Q: A lone histidine sits among the strand residues of this site on the KH type-2 domain of Pseudomonas aeruginosa small ribosomal subunit protein uS3. The target reads: VREYLQDKLKSASVSRIDIHRPAQTARITIHTARPGIVIGKKGEDVEKLRQDLTKQMGVPVHINIEEIR

The starting antibody Fv reads: VH: QVQLVESGGGVVRPGRSLRLSCAASGFTFGNYGMNWVRQAPGKGLEWVAYIQAFEGNTYYRDSVKGRFTISRDDSKNTLYLQMNSLRTEDTAVYYCARQLLNLFEFRNHPGMLGVWGLGTTVTVSS VL: DIVMTQSPLSLSVTPGEPASISCRSSQSLLHSNGNTILDWYLQKPGHSPQLLIYLVSFRASGVPDRFSGSGSGTEYTLKISRVEAEDVGVYYCMQGTPGSATFGQGTKLEIK

How should I interpret the comparisons?

A: Every structure and binding effect comes from computation, not experiment. Each mutant is compared with the reference, the best design so far. Antibody residues carry VH or VL and are numbered sequentially along each chain; unlabelled residues are the target's.

Q: What's the verdict on VH Ala53Trp/Leu103Phe/Glu105Asn?

A: The starting design has no reliable pose, so its contacts are unknown. The verdict is unfavourable, with weaker predicted binding. The mutant's pose is also uncertain, leaving the cause open.

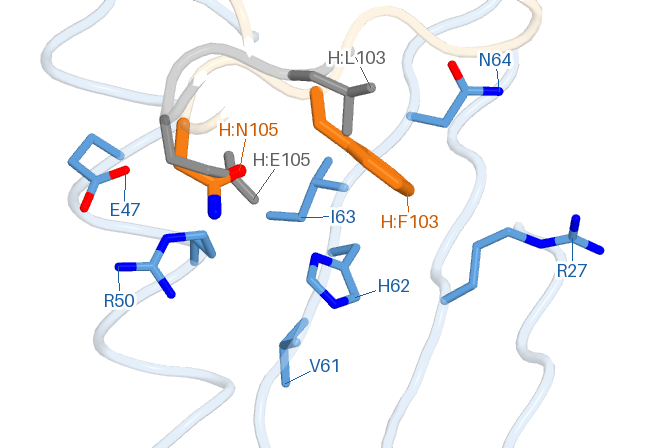
VH Leu103Phe/Glu105Asn near Arg50, His62 and Ile63, with old side chains gray, new ones orange and target residues blue. In every panel, a dashed line is a polar contact in that particular model; only those that persist from model to model count as bonds in the text.

Q: With VH Phe104Pro, is predicted binding tightened or loosened?

A: Loosened, by the look of the prediction. Proline restricts the backbone, but neither residue can be placed reliably enough to blame that.

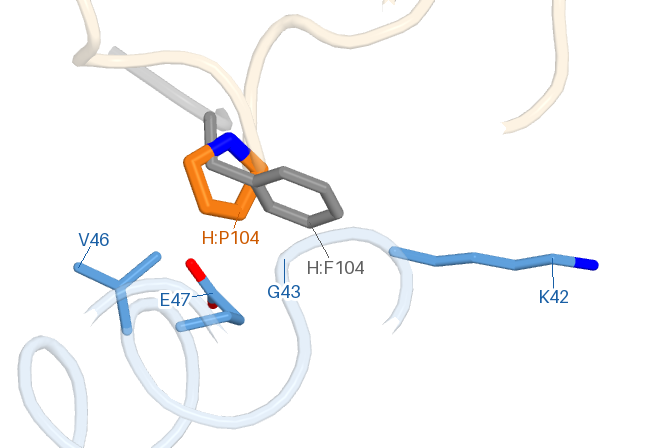
VH Phe104Pro near Lys42, Gly43, Val46 and Glu47.

Q: Is VH Leu101Arg predicted to bind less well than the reference?

A: Yes, predicted binding is weaker. The substitution puts a charge in CDR-H3, with no dependable contacts to explain the result.

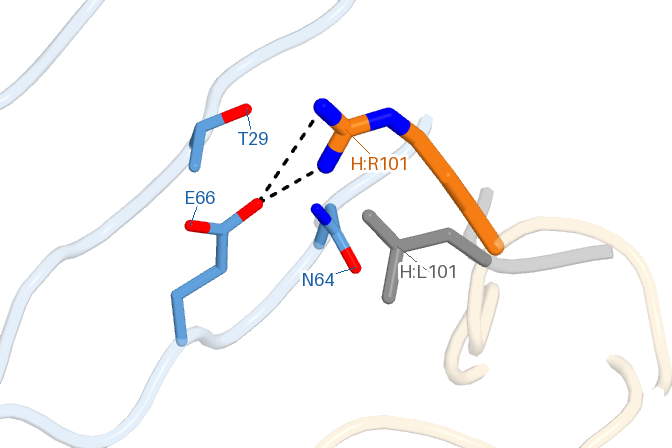
VH Leu101Arg near Thr29, Asn64 and Glu66, with the old binder laid onto the new pose.

Q: Is VH Tyr32Arg, in CDR-H1, harmful or helpful?

A: Harmful, the model suggests. The pose stays unresolved, and the starting design remains the reference.

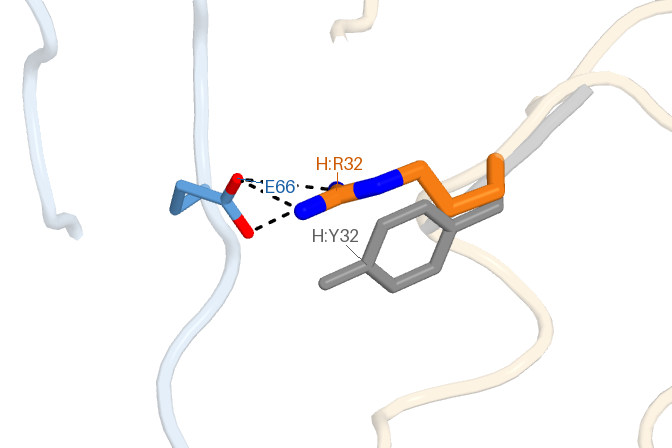
VH Tyr32Arg near Glu66, with the old binder laid onto the new pose.

Q: What does VH Asn31Val/Ala53Trp/Asn102His/Glu105Asn, spanning all three heavy-chain CDRs, do to binding?

A: It greatly strengthens predicted binding, and this mutant becomes the reference. A clear pose emerges: VH Val31 rests on Pro35, VH Trp53 against Ile39, Lys42 and Gly43, and VH His102 against His62 and Asn64. VH Asn105 has no consistent partner. Nonpolar side chains plausibly suit Pro35 and Ile39, though no substitution earns individual credit.

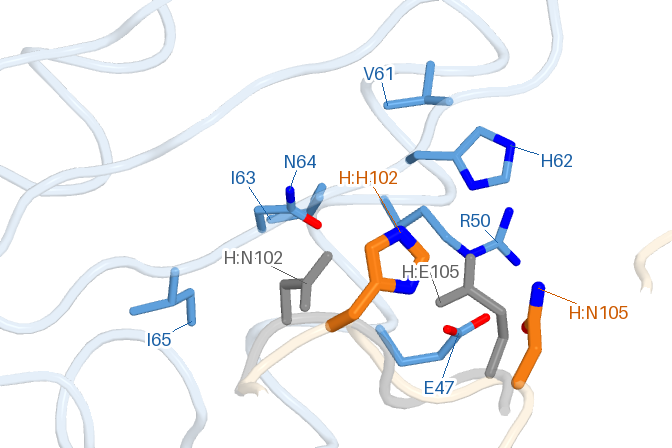
VH Asn102His/Glu105Asn near Arg50, His62 and Asn64.

Q: What's the verdict on VH Phe27Asn/Phe104Val with VL Tyr54Asn?

A: VH Phe27 grazes Glu67, framework residue VL Tyr54 grazes Asn64, and VH Phe104 holds no lasting contact. The verdict is very unfavourable, with much weaker predicted binding. The pose becomes uncertain, perhaps because these aromatic rings support the binding loops.

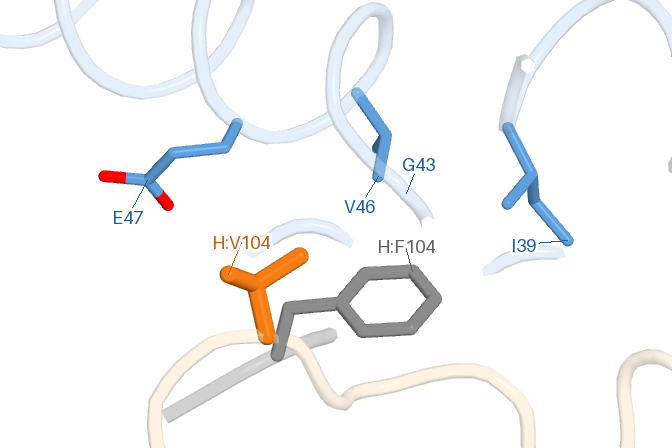
VH Phe104Val near Ile39, Gly43, Val46 and Glu47.

Q: Does VH Leu101Val/His102Leu/Leu103Ile tighten or loosen modelled binding?

A: VH Leu101 meets Ile39 and Ile65, VH His102 meets His62 and Asn64, and VH Leu103 meets Val46. The leucines also form backbone-to-backbone hydrogen bonds with Ile65 and Ile63, respectively. Modelled binding loosens.

VH Val101 keeps its packing, VH Leu102 only brushes Val46, and VH Ile103 shifts to Arg50, His62 and Ile63. VH Phe104 gains Lys42 and Glu47, but VH Val31 leaves Pro35. Both backbone bonds vanish, so lost pairing with the target's strand is a likely cause.

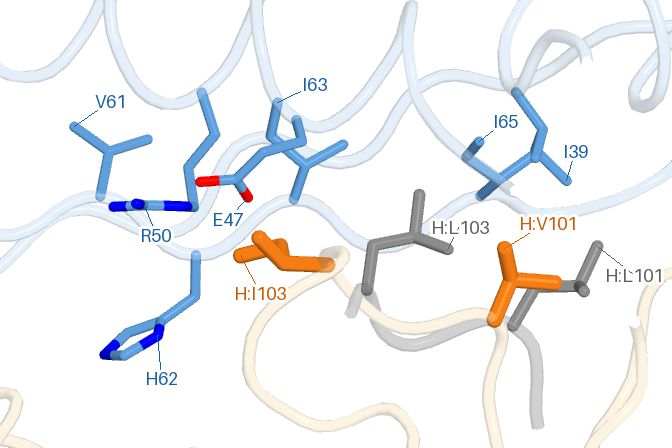
VH Leu101Val/Leu103Ile near Ile39, Arg50, Ile63 and Ile65.

Q: Is VH Phe104Pro with VL His31Asp/Ala60His expected to bind less well?

A: None of the old residues engages the target steadily. Yes, predicted binding is weaker. The new VL residues find no partner, while VH Pro104 lies against Val46, Glu47 and Arg50, and VH Asn105 hydrogen-bonds to Arg50 and Val61. However, VH His102 leaves His62, and VH Leu103 trades Val46 for Ile39 and loses its Ile63 bond. Extra helix contacts apparently cannot repay disrupted strand pairing.

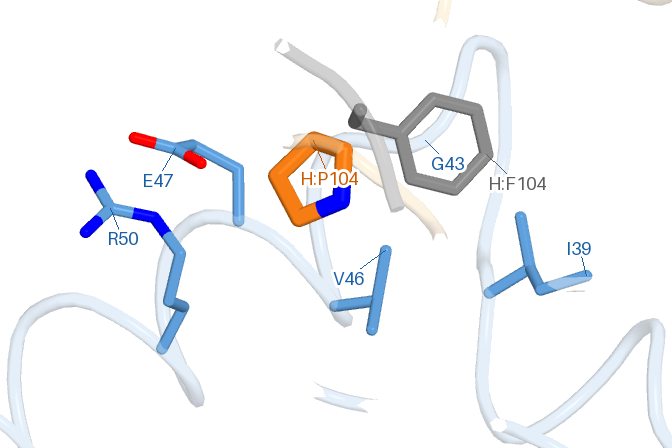
VH Phe104Pro near Val46, Glu47 and Arg50.

Q: Is VH Leu101Phe/Arg107Pro with VL Asn35Leu harmful or helpful?

A: VH Leu101 holds Ile39 and Ile65, VH Arg107 has no regular partner, and VL Asn35 skims His62. The combination is predicted to be very harmful. No trustworthy pose remains; the ring might crowd the isoleucines, or proline might distort CDR-H3.

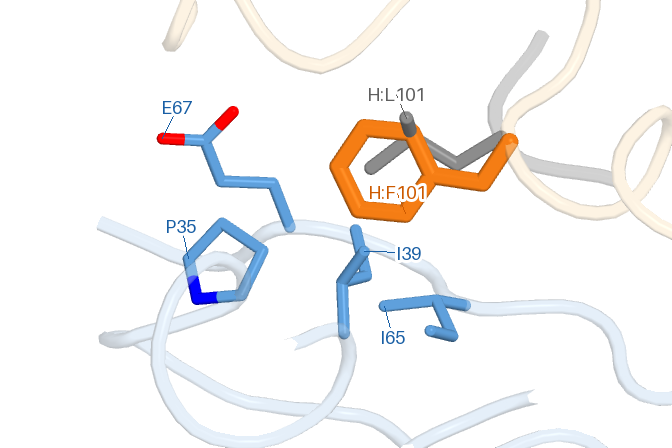
VH Leu101Phe near Pro35, Ile39, Ile65 and Glu67.

Q: What does VL Leu55Trp do to binding?

A: This CDR-L2 leucine just reaches His62. Predicted binding holds steady, so the reference stays. Tryptophan packs against His62, VH Phe106 meets Gly43, and VH Arg107 forms a salt bridge with Glu47. Those gains may be offset by that arginine approaching the like-charged Arg50, and by VH residues 101 to 103 losing their packing with Ile39, His62 and Val46.

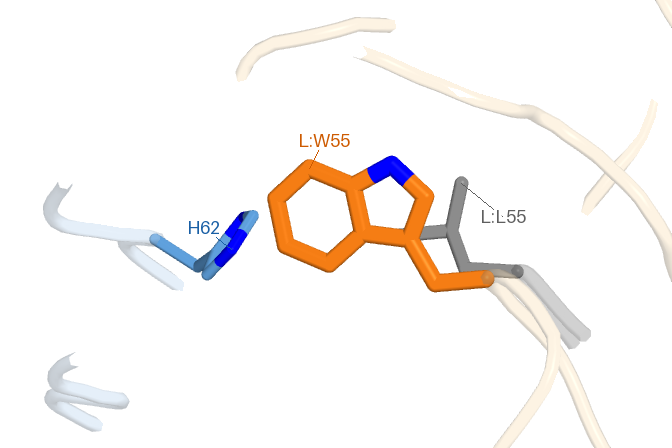
VL Leu55Trp beside His62.

Q: What's the verdict on VH Leu103Phe alone?

A: The leucine touches Val46 and bonds to the Ile63 backbone. The result is very favourable: computed binding improves greatly, giving a new reference. Phenylalanine keeps that bond and spans Ile39, Val46 and Ile65, although VH His102 loses its packing with Asn64. The larger ring probably fills the hydrophobic space between helices and strand better. The first mutant also carries it, so its benefit seems to depend on context.

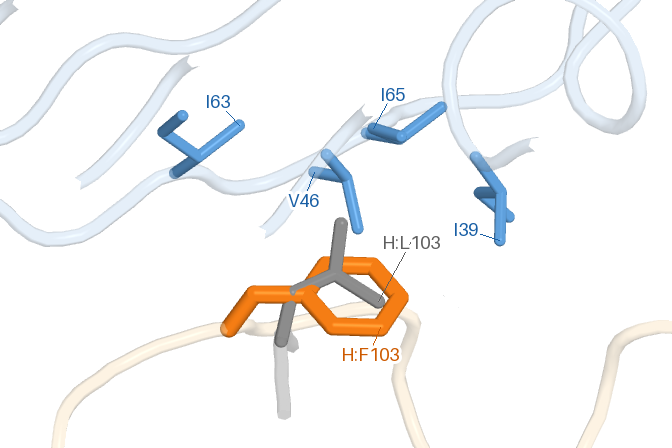
VH Leu103Phe among Ile39, Val46, Ile63 and Ile65.

Q: With VH Phe27His/Asn105Gln and VL Phe58Gln, is predicted binding tightened or loosened?

A: VH Phe27 brushes Glu67, VH Asn105 brushes Arg50, and VL Phe58 lies against Arg27 and His62. Predicted binding is sharply loosened, and the pose turns unreliable. Losing the VL ring may matter, but both mutants replacing VH Phe27 fare badly, so the blame is unsettled.

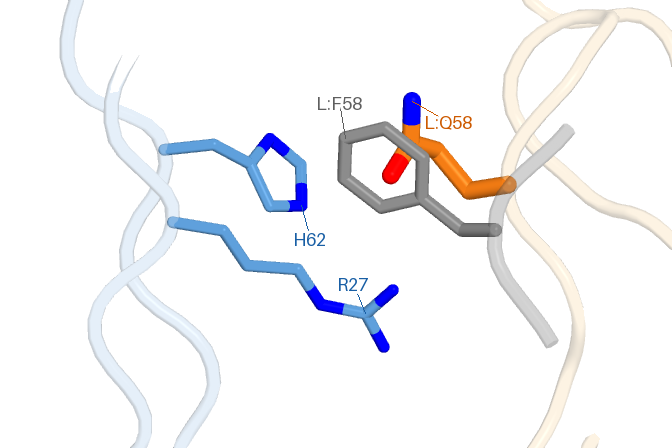
VL Phe58Gln beside Arg27 and His62.

Q: Would VH Gly56Ser/Asn108Pro with VL Ile37Phe be expected to bind less well than the reference?

A: These positions, in CDR-H2, CDR-H3 and CDR-L1, lack stable target contacts. No, predicted binding improves, and this becomes the reference. The new residues lack such contacts too, yet VH His102 packs against and hydrogen-bonds to Asn64, and VH Phe104 gains Pro60. The effect may be indirect, through loop shape.

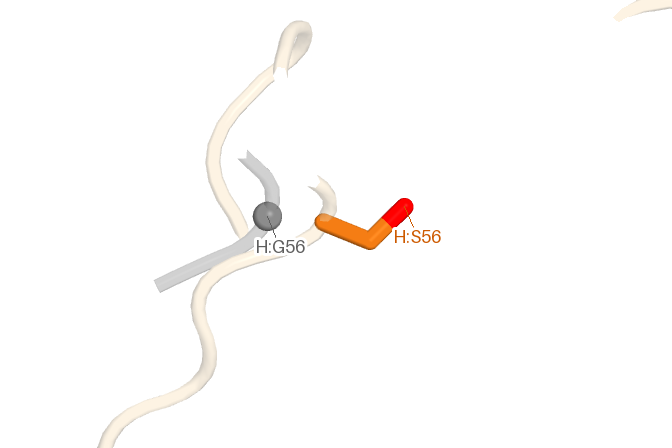
VH Gly56Ser, with no target residue close enough to draw.

Q: Is VH Trp53Met/His102Asn/Pro108Asn harmful or helpful?

A: VH Trp53 now only grazes Ile39 and Gly43, VH His102 packs against and hydrogen-bonds to His62 and Asn64, and VH Pro108 has no steady partner. Harmful, according to the model. VH Asn102 keeps only the Asn64 bond, and the other new residues make no lasting contact. VH Phe54 gains Ile39, but VH Glu55 loses its Lys42 salt bridge and VH Phe104 leaves Pro60 and Val61. Asparagine may replace some of histidine's hydrogen bonding without its ring packing, though that substitution is not isolated.

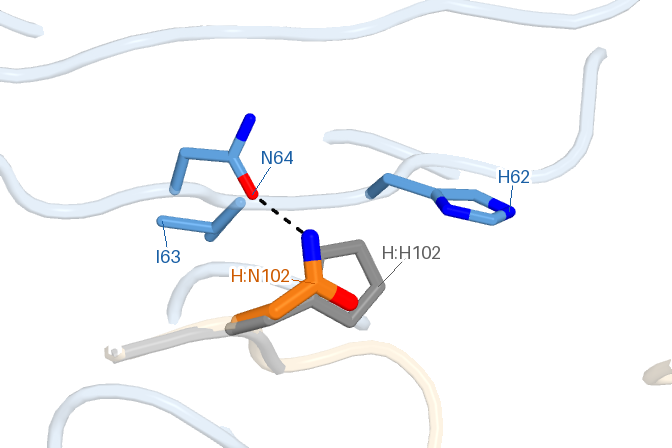
VH His102Asn near His62, Ile63 and Asn64.

Q: Which design comes out best overall?

A: The one carrying VH Asn31Val/Ala53Trp/Gly56Ser/Asn102His/Leu103Phe/Glu105Asn/Asn108Pro and VL Ile37Phe. Its interface is confidently modelled, and its predicted binding is far better than at the start. It reads: VH: QVQLVESGGGVVRPGRSLRLSCAASGFTFGVYGMNWVRQAPGKGLEWVAYIQWFESNTYYRDSVKGRFTISRDDSKNTLYLQMNSLRTEDTAVYYCARQLLHFFNFRPHPGMLGVWGLGTTVTVSS VL: DIVMTQSPLSLSVTPGEPASISCRSSQSLLHSNGNTFLDWYLQKPGHSPQLLIYLVSFRASGVPDRFSGSGSGTEYTLKISRVEAEDVGVYYCMQGTPGSATFGQGTKLEIK

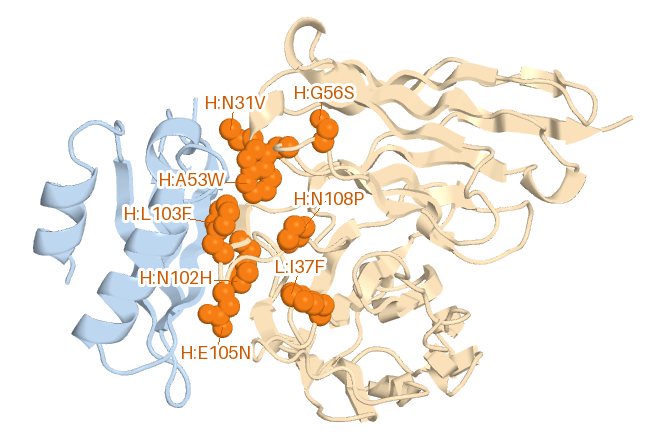
The final complex, target pale blue and binder pale orange, with side chains that differ from the start as orange spheres.

Q: What does this target want from a binder?

A: The predictions favour a CDR-H3 whose backbone pairs with Ile63 and Ile65. Leucine at VH 101 and phenylalanine at VH 103 cover the hydrophobic patch of Ile39, Val46 and Ile65. Between them, VH 102 suits a hydrogen-bonding ring against His62 and Asn64.

Around that core, they favour a small nonpolar VH Val31 on Pro35 and Ile39, and aromatic rings: VH Phe54 on Lys42, VH Phe104 along Pro60 to His62, and VL Phe58 on Arg27 and His62. Polar partners complete the rim, with VH Glu55 for Lys42, VH Thr28 and VH Tyr32 for Glu67, VH Asn105 for Arg50, and VL Tyr54 for Asn64.

They disfavour arginine at VH 32 or VH 101, proline at VH 104, combinations that strip away surrounding aromatics, and new contacts bought at the expense of strand pairing.